Designing a minibinder against CcmA

A phenylalanine, with a methionine two places along the same strand, gives a distinctly oily character to this site on CcmA, a Bacillales protein involved in cell shape determination. Nothing here is measured: structures and outcomes alike come from computer prediction.

Target sequence: MFKETKRLNLTDTLIGQGTHVEGKMICEAGLRIEGEYRGDIECSGDVIIGECGIARSNIIARDVTIAGKVFGDVSTKGRLTITATGQLHGNIYAQSFVMQDGGIFTGACKMDRSQEQPHSRSLLDAEPHQPQQSAKEKRQAQAG

Starting binder: SIRRYEALVTAEVEIGDRIVKRPIPVIAYEEDGELWLEFVNPRAAGAKAITLTPDYELVLLKPQ

Structure prediction before any mutation:
Amino acid sequence: MFKETKRLNLTDTLIGQGTHVEGKMICEAGLRIEGEYRGDIECSGDVIIGECGIARSNIIARDVTIAGKVFGDVSTKGRLTITATGQLHGNIYAQSFVMQDGGIFTGACKMDRSQEQPHSRSLLDAEPHQPQQSAKEKRQAQAG
Amino acid sequence: SIRRYEALVTAEVEIGDRIVKRPIPVIAYEEDGELWLEFVNPRAAGAKAITLTPDYELVLLKPQ
Repeated sequence: MFKETKRLNLTDTLIGQGTHVEGKMICEAGLRIEGEYRGDIECSGDVIIGECGIARSNIIARDVTIAGKVFGDVSTKGRLTITATGQLHGNIYAQSFVMQDGGIFTGACKMDRSQEQPHSRSLLDAEPHQPQQSAKEKRQAQAG
Repeated sequence: SIRRYEALVTAEVEIGDRIVKRPIPVIAYEEDGELWLEFVNPRAAGAKAITLTPDYELVLLKPQ
């Protein structure tokens, strides 16, 4: 028996192909963009930029999926996915970043480590020596 | 003047039906106390997907 995990009382927003919008978007539910958007997007739900979508936007959302083109920075509370048709030109802040074969990302990412162990926040702490982590261990093979 | 390093990060790479951890080349730099990773290849060619999670390991190779 399935249990719904989404908010049932919220309606998602769709910006259809051929639509051009400029301005700040604030939404609590999901947002799907298949047209052209310019302006910042702050969404409590998930944002999807479809294959025909173009967003010239800084985006803040829960999860973001990019199958079209985004020009701007993307901040997610969870996962950012660039699909095989997607392009992102800008910087990323996310808990998880997925890039599929064919996806294009030009920019830098910063992973959300606020829920991680409290180490490795500085390049001085980024040395590869993991003496004996309590879990299993993979031998270092950096730089081969 | 932000110092930039050639580096490797461990990422999950989907090849065929398998997910394996592989070192992926990046440029690492620190700005305002935050660590940023710039991917050297802007495309994910050769794998079904590459996934980076917050528990990645970073290996500095040399200054750029």

Each step changes the parent sequence, meaning the best design so far, and is compared with it. The binder has 64 residues, and every residue numbered higher belongs to the target.

1. Is the Asp55→Ser/Tyr56→Phe variant predicted to retain, exceed or fall short of the parent sequence's binding? Result: It falls far short. In this binder loop, Tyr56 rests against target Met111 and Arg113 and hydrogen-bonds to the arginine. Phe56 keeps only Met111, Ser55 loses the aspartate's glancing contacts, and binder Pro54 stops packing against Arg113. The original polar groups may help hold that arginine in place.

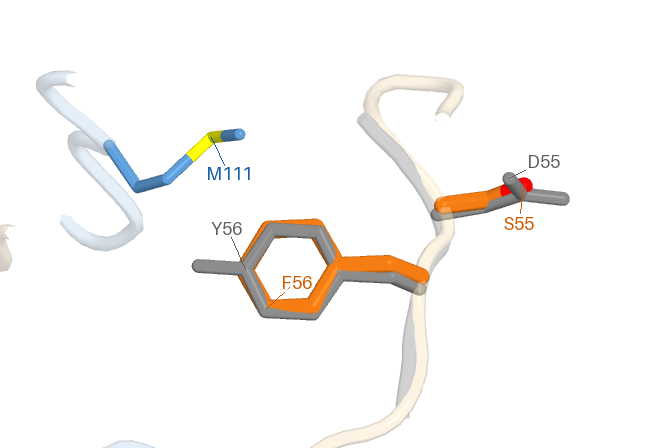
Asp55→Ser/Tyr56→Phe near target Met111, with old side chains gray, new ones orange and target residues blue. In every panel, a dashed line is a polar contact in that particular model; the text follows the consensus of the predictions, so the two can differ.

2. What is the expected affinity change for Glu34→Tyr/Leu35→Lys? Result: A large decrease. On the binder's third strand, Glu34 forms a salt bridge with target Arg121 and lies against Lys110, while Leu35 meets Leu123. The variant cannot be placed reliably on the target. Removing an acid and adding a base plausibly suits these positive neighbours poorly.

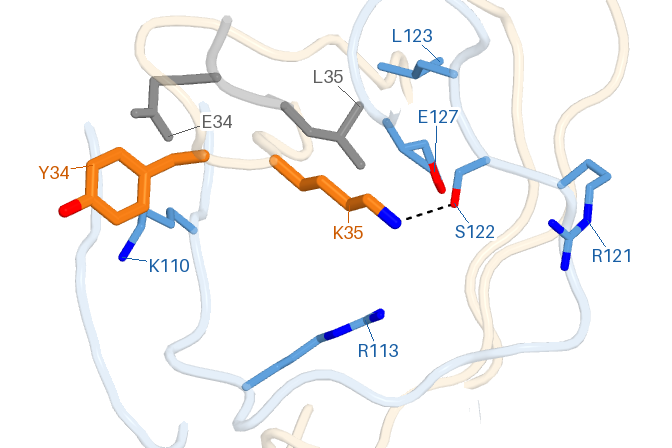
Glu34→Tyr/Leu35→Lys with target Lys110, Arg121 and Leu123.

3. Could Glu38→Leu/Ala44→Trp give the binder a tighter hold? Result: No, a much looser hold is predicted. Leu38 keeps target Ala108 and adds Gly107. Trp44 still touches target Met99 but lacks the alanine's backbone hydrogen bond to Gly103. The bulky ring may fit this binder loop badly, though either change could be responsible.

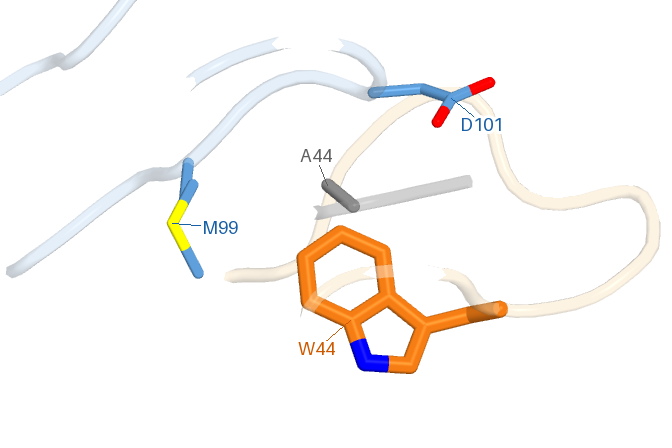
Ala44→Trp with target Met99 and Asp101.

4. Does Trp36→Gln/Asp55→Lys strengthen or weaken the modelled complex? Result: It weakens it greatly. Trp36, on the third strand, spreads across target Asn91, Ala108, Cys109 and Lys110, while Asp55 only grazes Arg113 and Glu116. No dependable arrangement emerges for the variant. Losing the broad ring is a likely cause, and a lysine near Arg113 could add repulsion.

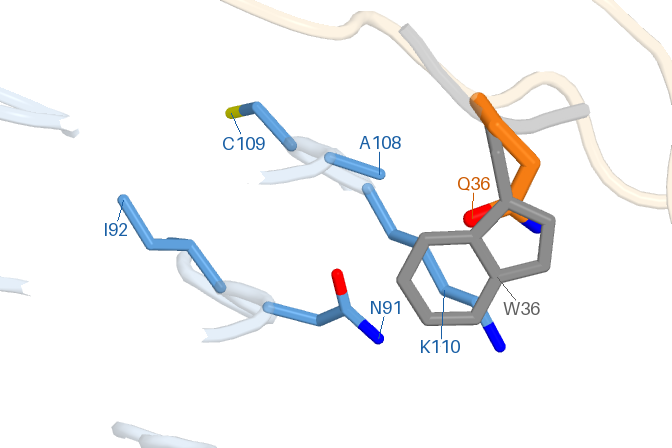
Trp36→Gln with target Asn91, Ala108, Cys109 and Lys110.

5. Does Trp36→Tyr/Ile50→Asn retain, exceed or fall short of the parent sequence's predicted binding? Result: It falls short by a wide margin. The parent sequence has Trp36 over the patch around target Ala108, and Ile50, on the fourth strand, bonded backbone to backbone with Met99. The variant's position is uncertain. Tyrosine may cover too little surface, or asparagine may support the strand poorly.

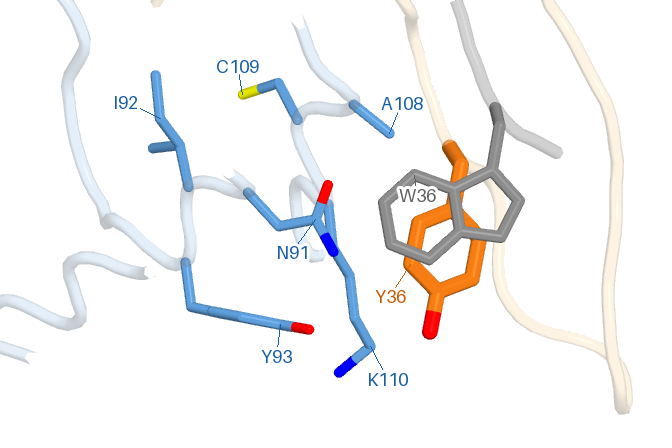
Trp36→Tyr with target Asn91, Tyr93, Ala108 and Lys110.

6. How is affinity expected to respond to Glu30→Ser/Ile50→Tyr? Result: With a large decrease. Ser30, on the second strand, gives up the glutamate's contact with target Leu123, while Tyr50 keeps the backbone bond to Met99. The binder shifts, bringing its Pro42 and Arg43 against target Asp101 and parting its Pro54 from Arg113. The new contacts apparently do not repay the losses.

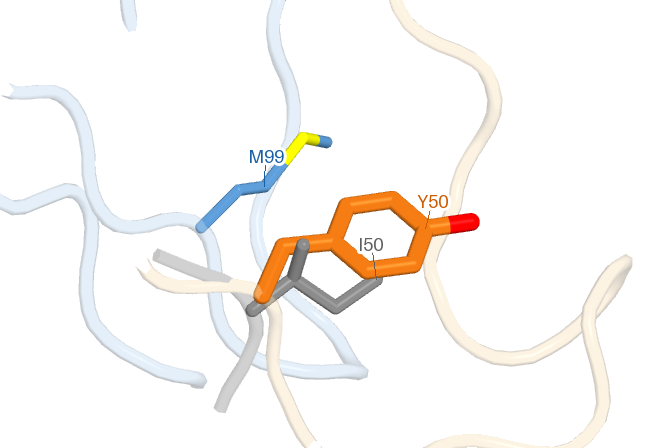
Ile50→Tyr with target Met99.

7. Could Pro42→Phe/Thr53→Asp tighten the binder's hold? Result: No, the computed hold is far looser. Phe42 reaches from its loop to target Phe97 and Met99, but loses the proline's backbone bond to Phe105 and contact with Thr106. Asp53 hydrogen-bonds to target Ser96, which threonine only brushes. The lost backbone bond or the added charge may outweigh these gains.

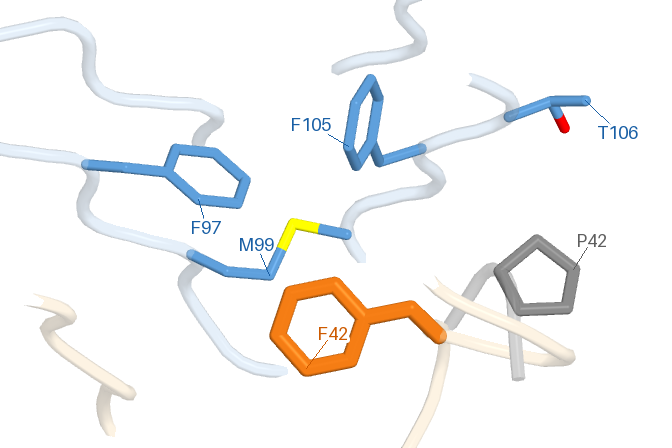
Pro42→Phe with target Phe97, Met99, Phe105 and Thr106.

8. Is Trp36→Met/Leu52→Asn predicted to strengthen or weaken the complex? Result: It weakens it severely. Leu52, on the fourth strand, pairs its backbone with target Phe97 and leans on Met111. The variant makes this side chain polar, removes the ring covering target Ala108 and Lys110, and has no trustworthy placement. Lost hydrophobic packing at either position could explain this.

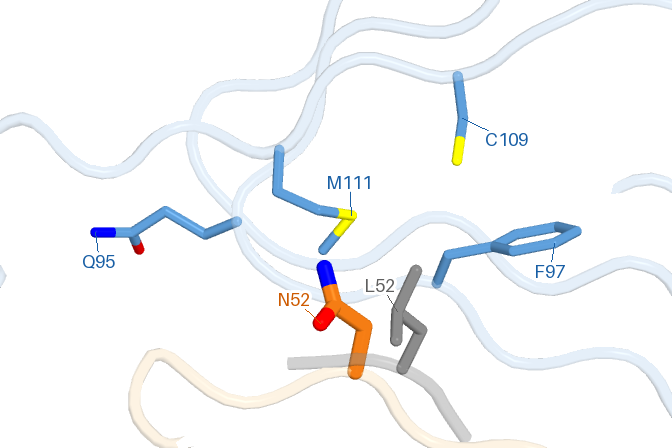
Leu52→Asn with target Phe97, Cys109 and Met111.

9. Should Leu52→Phe/Tyr56→Ser be expected to retain, exceed or fall short of the parent sequence's binding? Result: It falls short. Phe52 keeps the backbone bond to target Phe97 but packs against that residue instead of Met111. Ser56 trades the tyrosine's contacts with Met111 and Arg113 for a backbone hydrogen bond to Gln115, and the binder moves. Uncovering Met111 is a plausible cost.

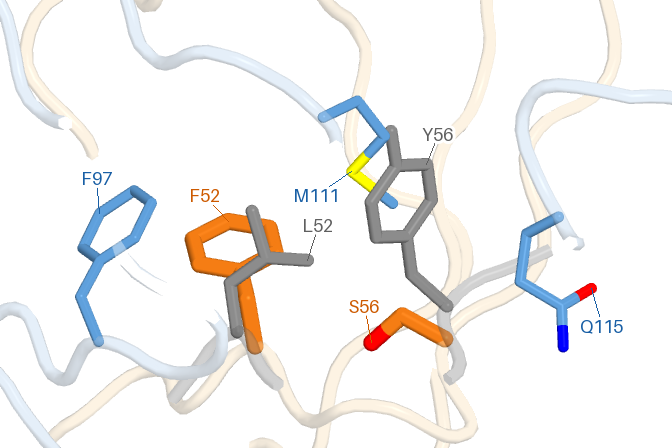
Leu52→Phe/Tyr56→Ser with target Phe97, Met111 and Gln115.

10. What is the expected affinity change for Asn41→Glu/Pro42→Leu? Result: An increase. Leu42 leaves the proline's contact with target Thr106 and nestles among Phe97, Met99 and Phe105, keeping the backbone bond to Phe105 that Phe42 loses in step 7. Glu41 meets target Ile104, where asparagine has no lasting contact. Binder Phe39 lets go of Phe97 but gains a backbone bond to Gly107. Leucine seems to fill the oily patch without disturbing backbone pairing, though its effect is not isolated. Both changes enter the parent sequence.

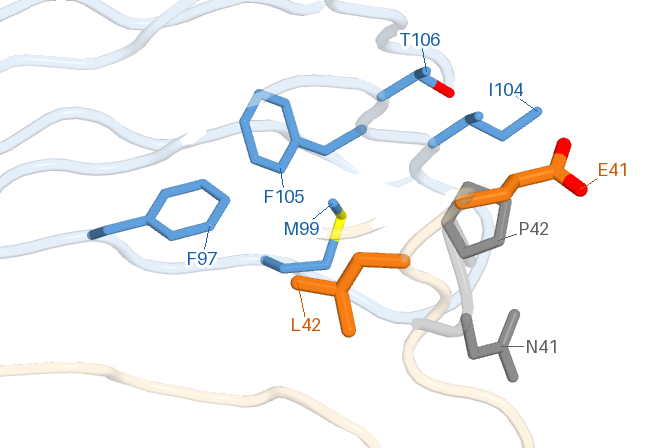
Asn41→Glu/Pro42→Leu with target Phe97, Met99, Ile104 and Phe105.

11. Could Glu30→Val/Leu60→Ile give a tighter hold on the target? Result: No, the predicted hold is much looser. In the current parent sequence, Glu30 hydrogen-bonds to target Ser122 and touches Leu123, and valine does neither. Leu60, on the fifth strand, meets target Leu123, Ala126 and Pro128, whereas isoleucine just skims Ala126. Binder Leu35 also loses Leu123 and Pro54 loses Arg113, suggesting a disturbance that spreads along the interface.

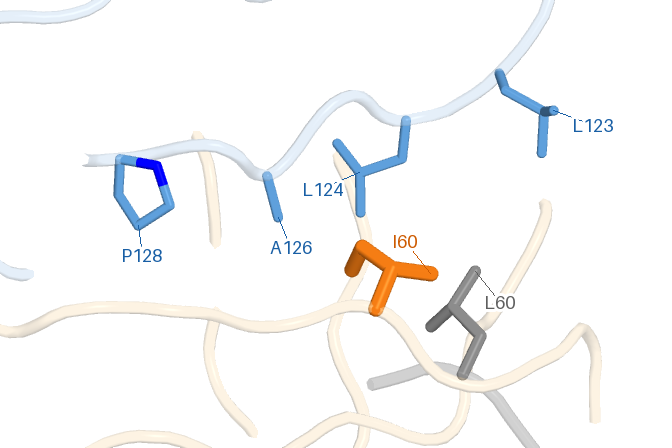
Leu60→Ile with target Leu123, Ala126 and Pro128.

12. Does Leu35→Phe/Leu61→His strengthen or weaken the computed complex? Result: It weakens it. Phe35 loses the leucine's contact with target Leu123 and only grazes Cys109 and Lys110. His61 brushes target Asp125, where leucine has no stable partner. Binder Tyr5 and Glu30 also lose their packing against Leu123, and Glu38 against Ala108, perhaps because the larger ring unsettles the sheet.

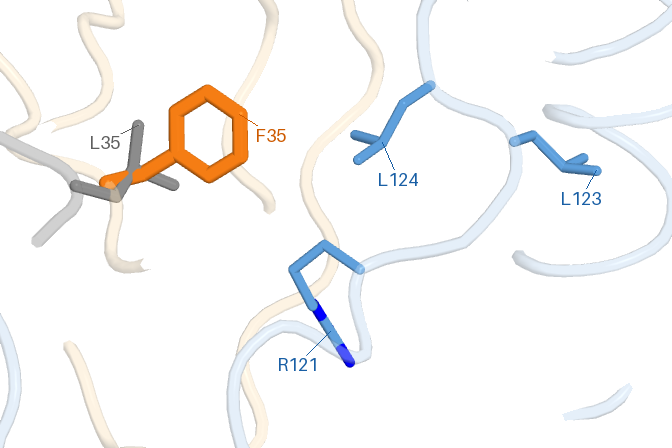
Leu35→Phe with target Arg121, Leu123 and Leu124.

13. Is Glu38→Gln/Phe39→Thr predicted to retain, exceed or fall short of the parent sequence's binding? Result: It falls far short. On the third strand, Gln38 still meets target Ala108, and Thr39 keeps the backbone bond to Gly107. The aromatic packing against target Phe105 disappears, which probably matters more than binder Ala49 gaining Gln100. Removing the charge at position 38 may also contribute.

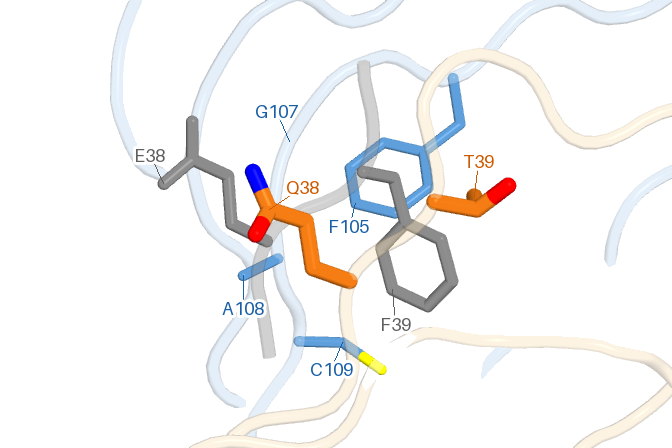
Glu38→Gln/Phe39→Thr with target Phe105, Gly107 and Ala108.

14. What affinity change is expected from Tyr29→Lys/Leu60→Ile? Result: An increase. Tyr29, on the second strand, has only faint contact with target Ala108 and Leu123, while Leu60 lies against Leu123, Ala126 and Pro128. Neither replacement touches the target consistently, and binder Tyr5 and Glu30 stop packing against Leu123, so the contacts do not explain the gain. Since step 11 shares Leu60→Ile, Glu30→Val looks the likelier cause of that decline. Both Lys29 and Ile60 join the parent sequence.

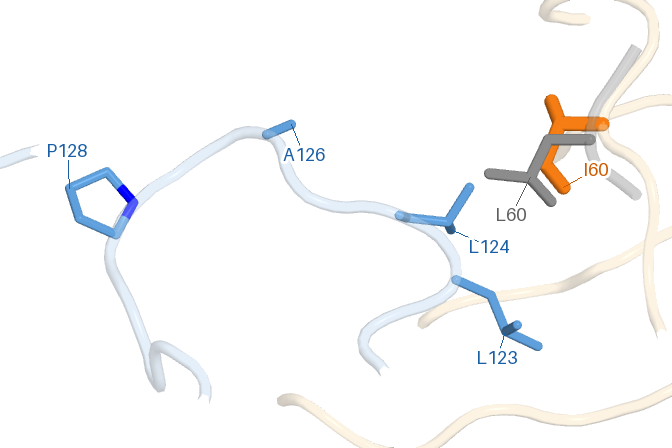
Leu60→Ile with target Leu123, Leu124, Ala126 and Pro128.

15. Could Leu37→Met/Leu52→Lys make the binder hold more tightly? Result: No, the modelled hold is far looser. Leu37 pairs its backbone with target Cys109, and Leu52 pairs with Phe97 while packing against Phe97 and Met111. The variant finds no convincing position. Burying a charge among these nonpolar residues is probably costly, although the methionine may share the blame.

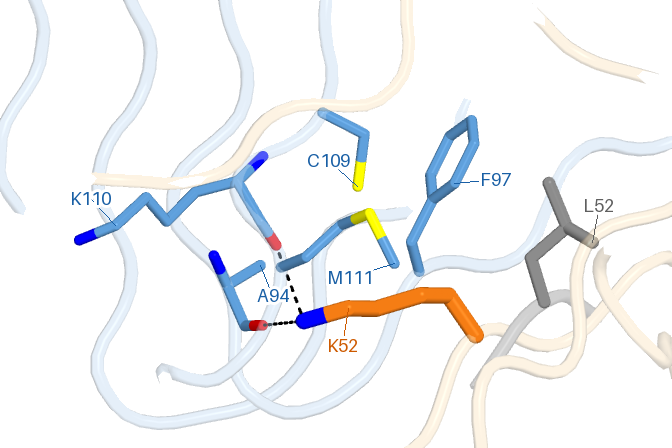
Leu52→Lys with target Phe97, Cys109 and Met111.

16. Does Glu6→Pro/Thr53→Asp strengthen or weaken the predicted complex? Result: It weakens it greatly. Binder position 6 has no lasting target contact before or after, but proline may disrupt the first strand. Asp53 again turns a light touch on target Ser96 into a hydrogen bond. Binder Tyr56 gains a backbone bond to Arg113, while Pro54 loses its packing against Met111, Asp112 and Arg113. Both steps containing Asp53 fare badly, which casts suspicion on it without isolating it.

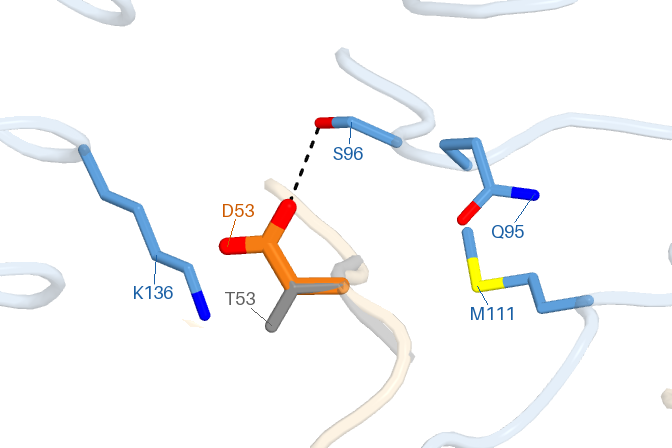
Thr53→Asp with target Gln95, Ser96 and Met111.

The best design overall comes from step 14 and carries Tyr29→Lys/Asn41→Glu/Pro42→Leu/Leu60→Ile. It is predicted to bind far better than the starting binder, and its interface is modelled with confidence.

Final binder: SIRRYEALVTAEVEIGDRIVKRPIPVIAKEEDGELWLEFVELRAAGAKAITLTPDYELVILKPQ

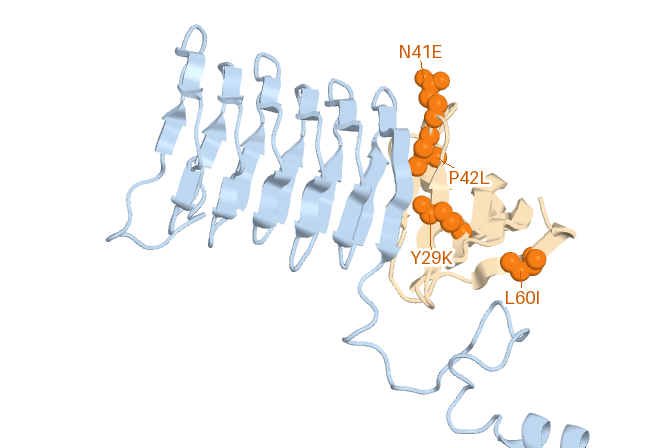
The whole final complex, with the target pale blue, the binder pale orange and the side chains that differ from the start as orange spheres.

What does CcmA want from a binder? The predictions favor backbone pairing along two stretches of the target. Binder residues 37, 39 and 42 bond to target Cys109, Gly107 and Phe105, while residues 48, 50 and 52 bond to Asp101, Met99 and Phe97.

On that framework, they favor well-fitted hydrophobic side chains: Leu42 among target Phe97, Met99 and Phe105, Phe39 against Phe105, Leu52 against Phe97 and Met111, and the broad Trp36 ring across Asn91, Tyr93 and Ala108 through Lys110. At the edges, they favor binder Glu34 opposite target Lys110, Glu41 beside Ile104, and Pro54 and Tyr56 holding Met111 and Arg113. Binder Lys29 and Ile60 are favored as a pair, for no evident interface reason.

Because every change comes with a partner, the warnings are inferences. The predictions discourage polar residues at binder position 52, smaller side chains at 36 and 39, bulky rings at 35, 42, 44 and 50, aspartate at 53, and giving up Glu30, Glu34 or Tyr56.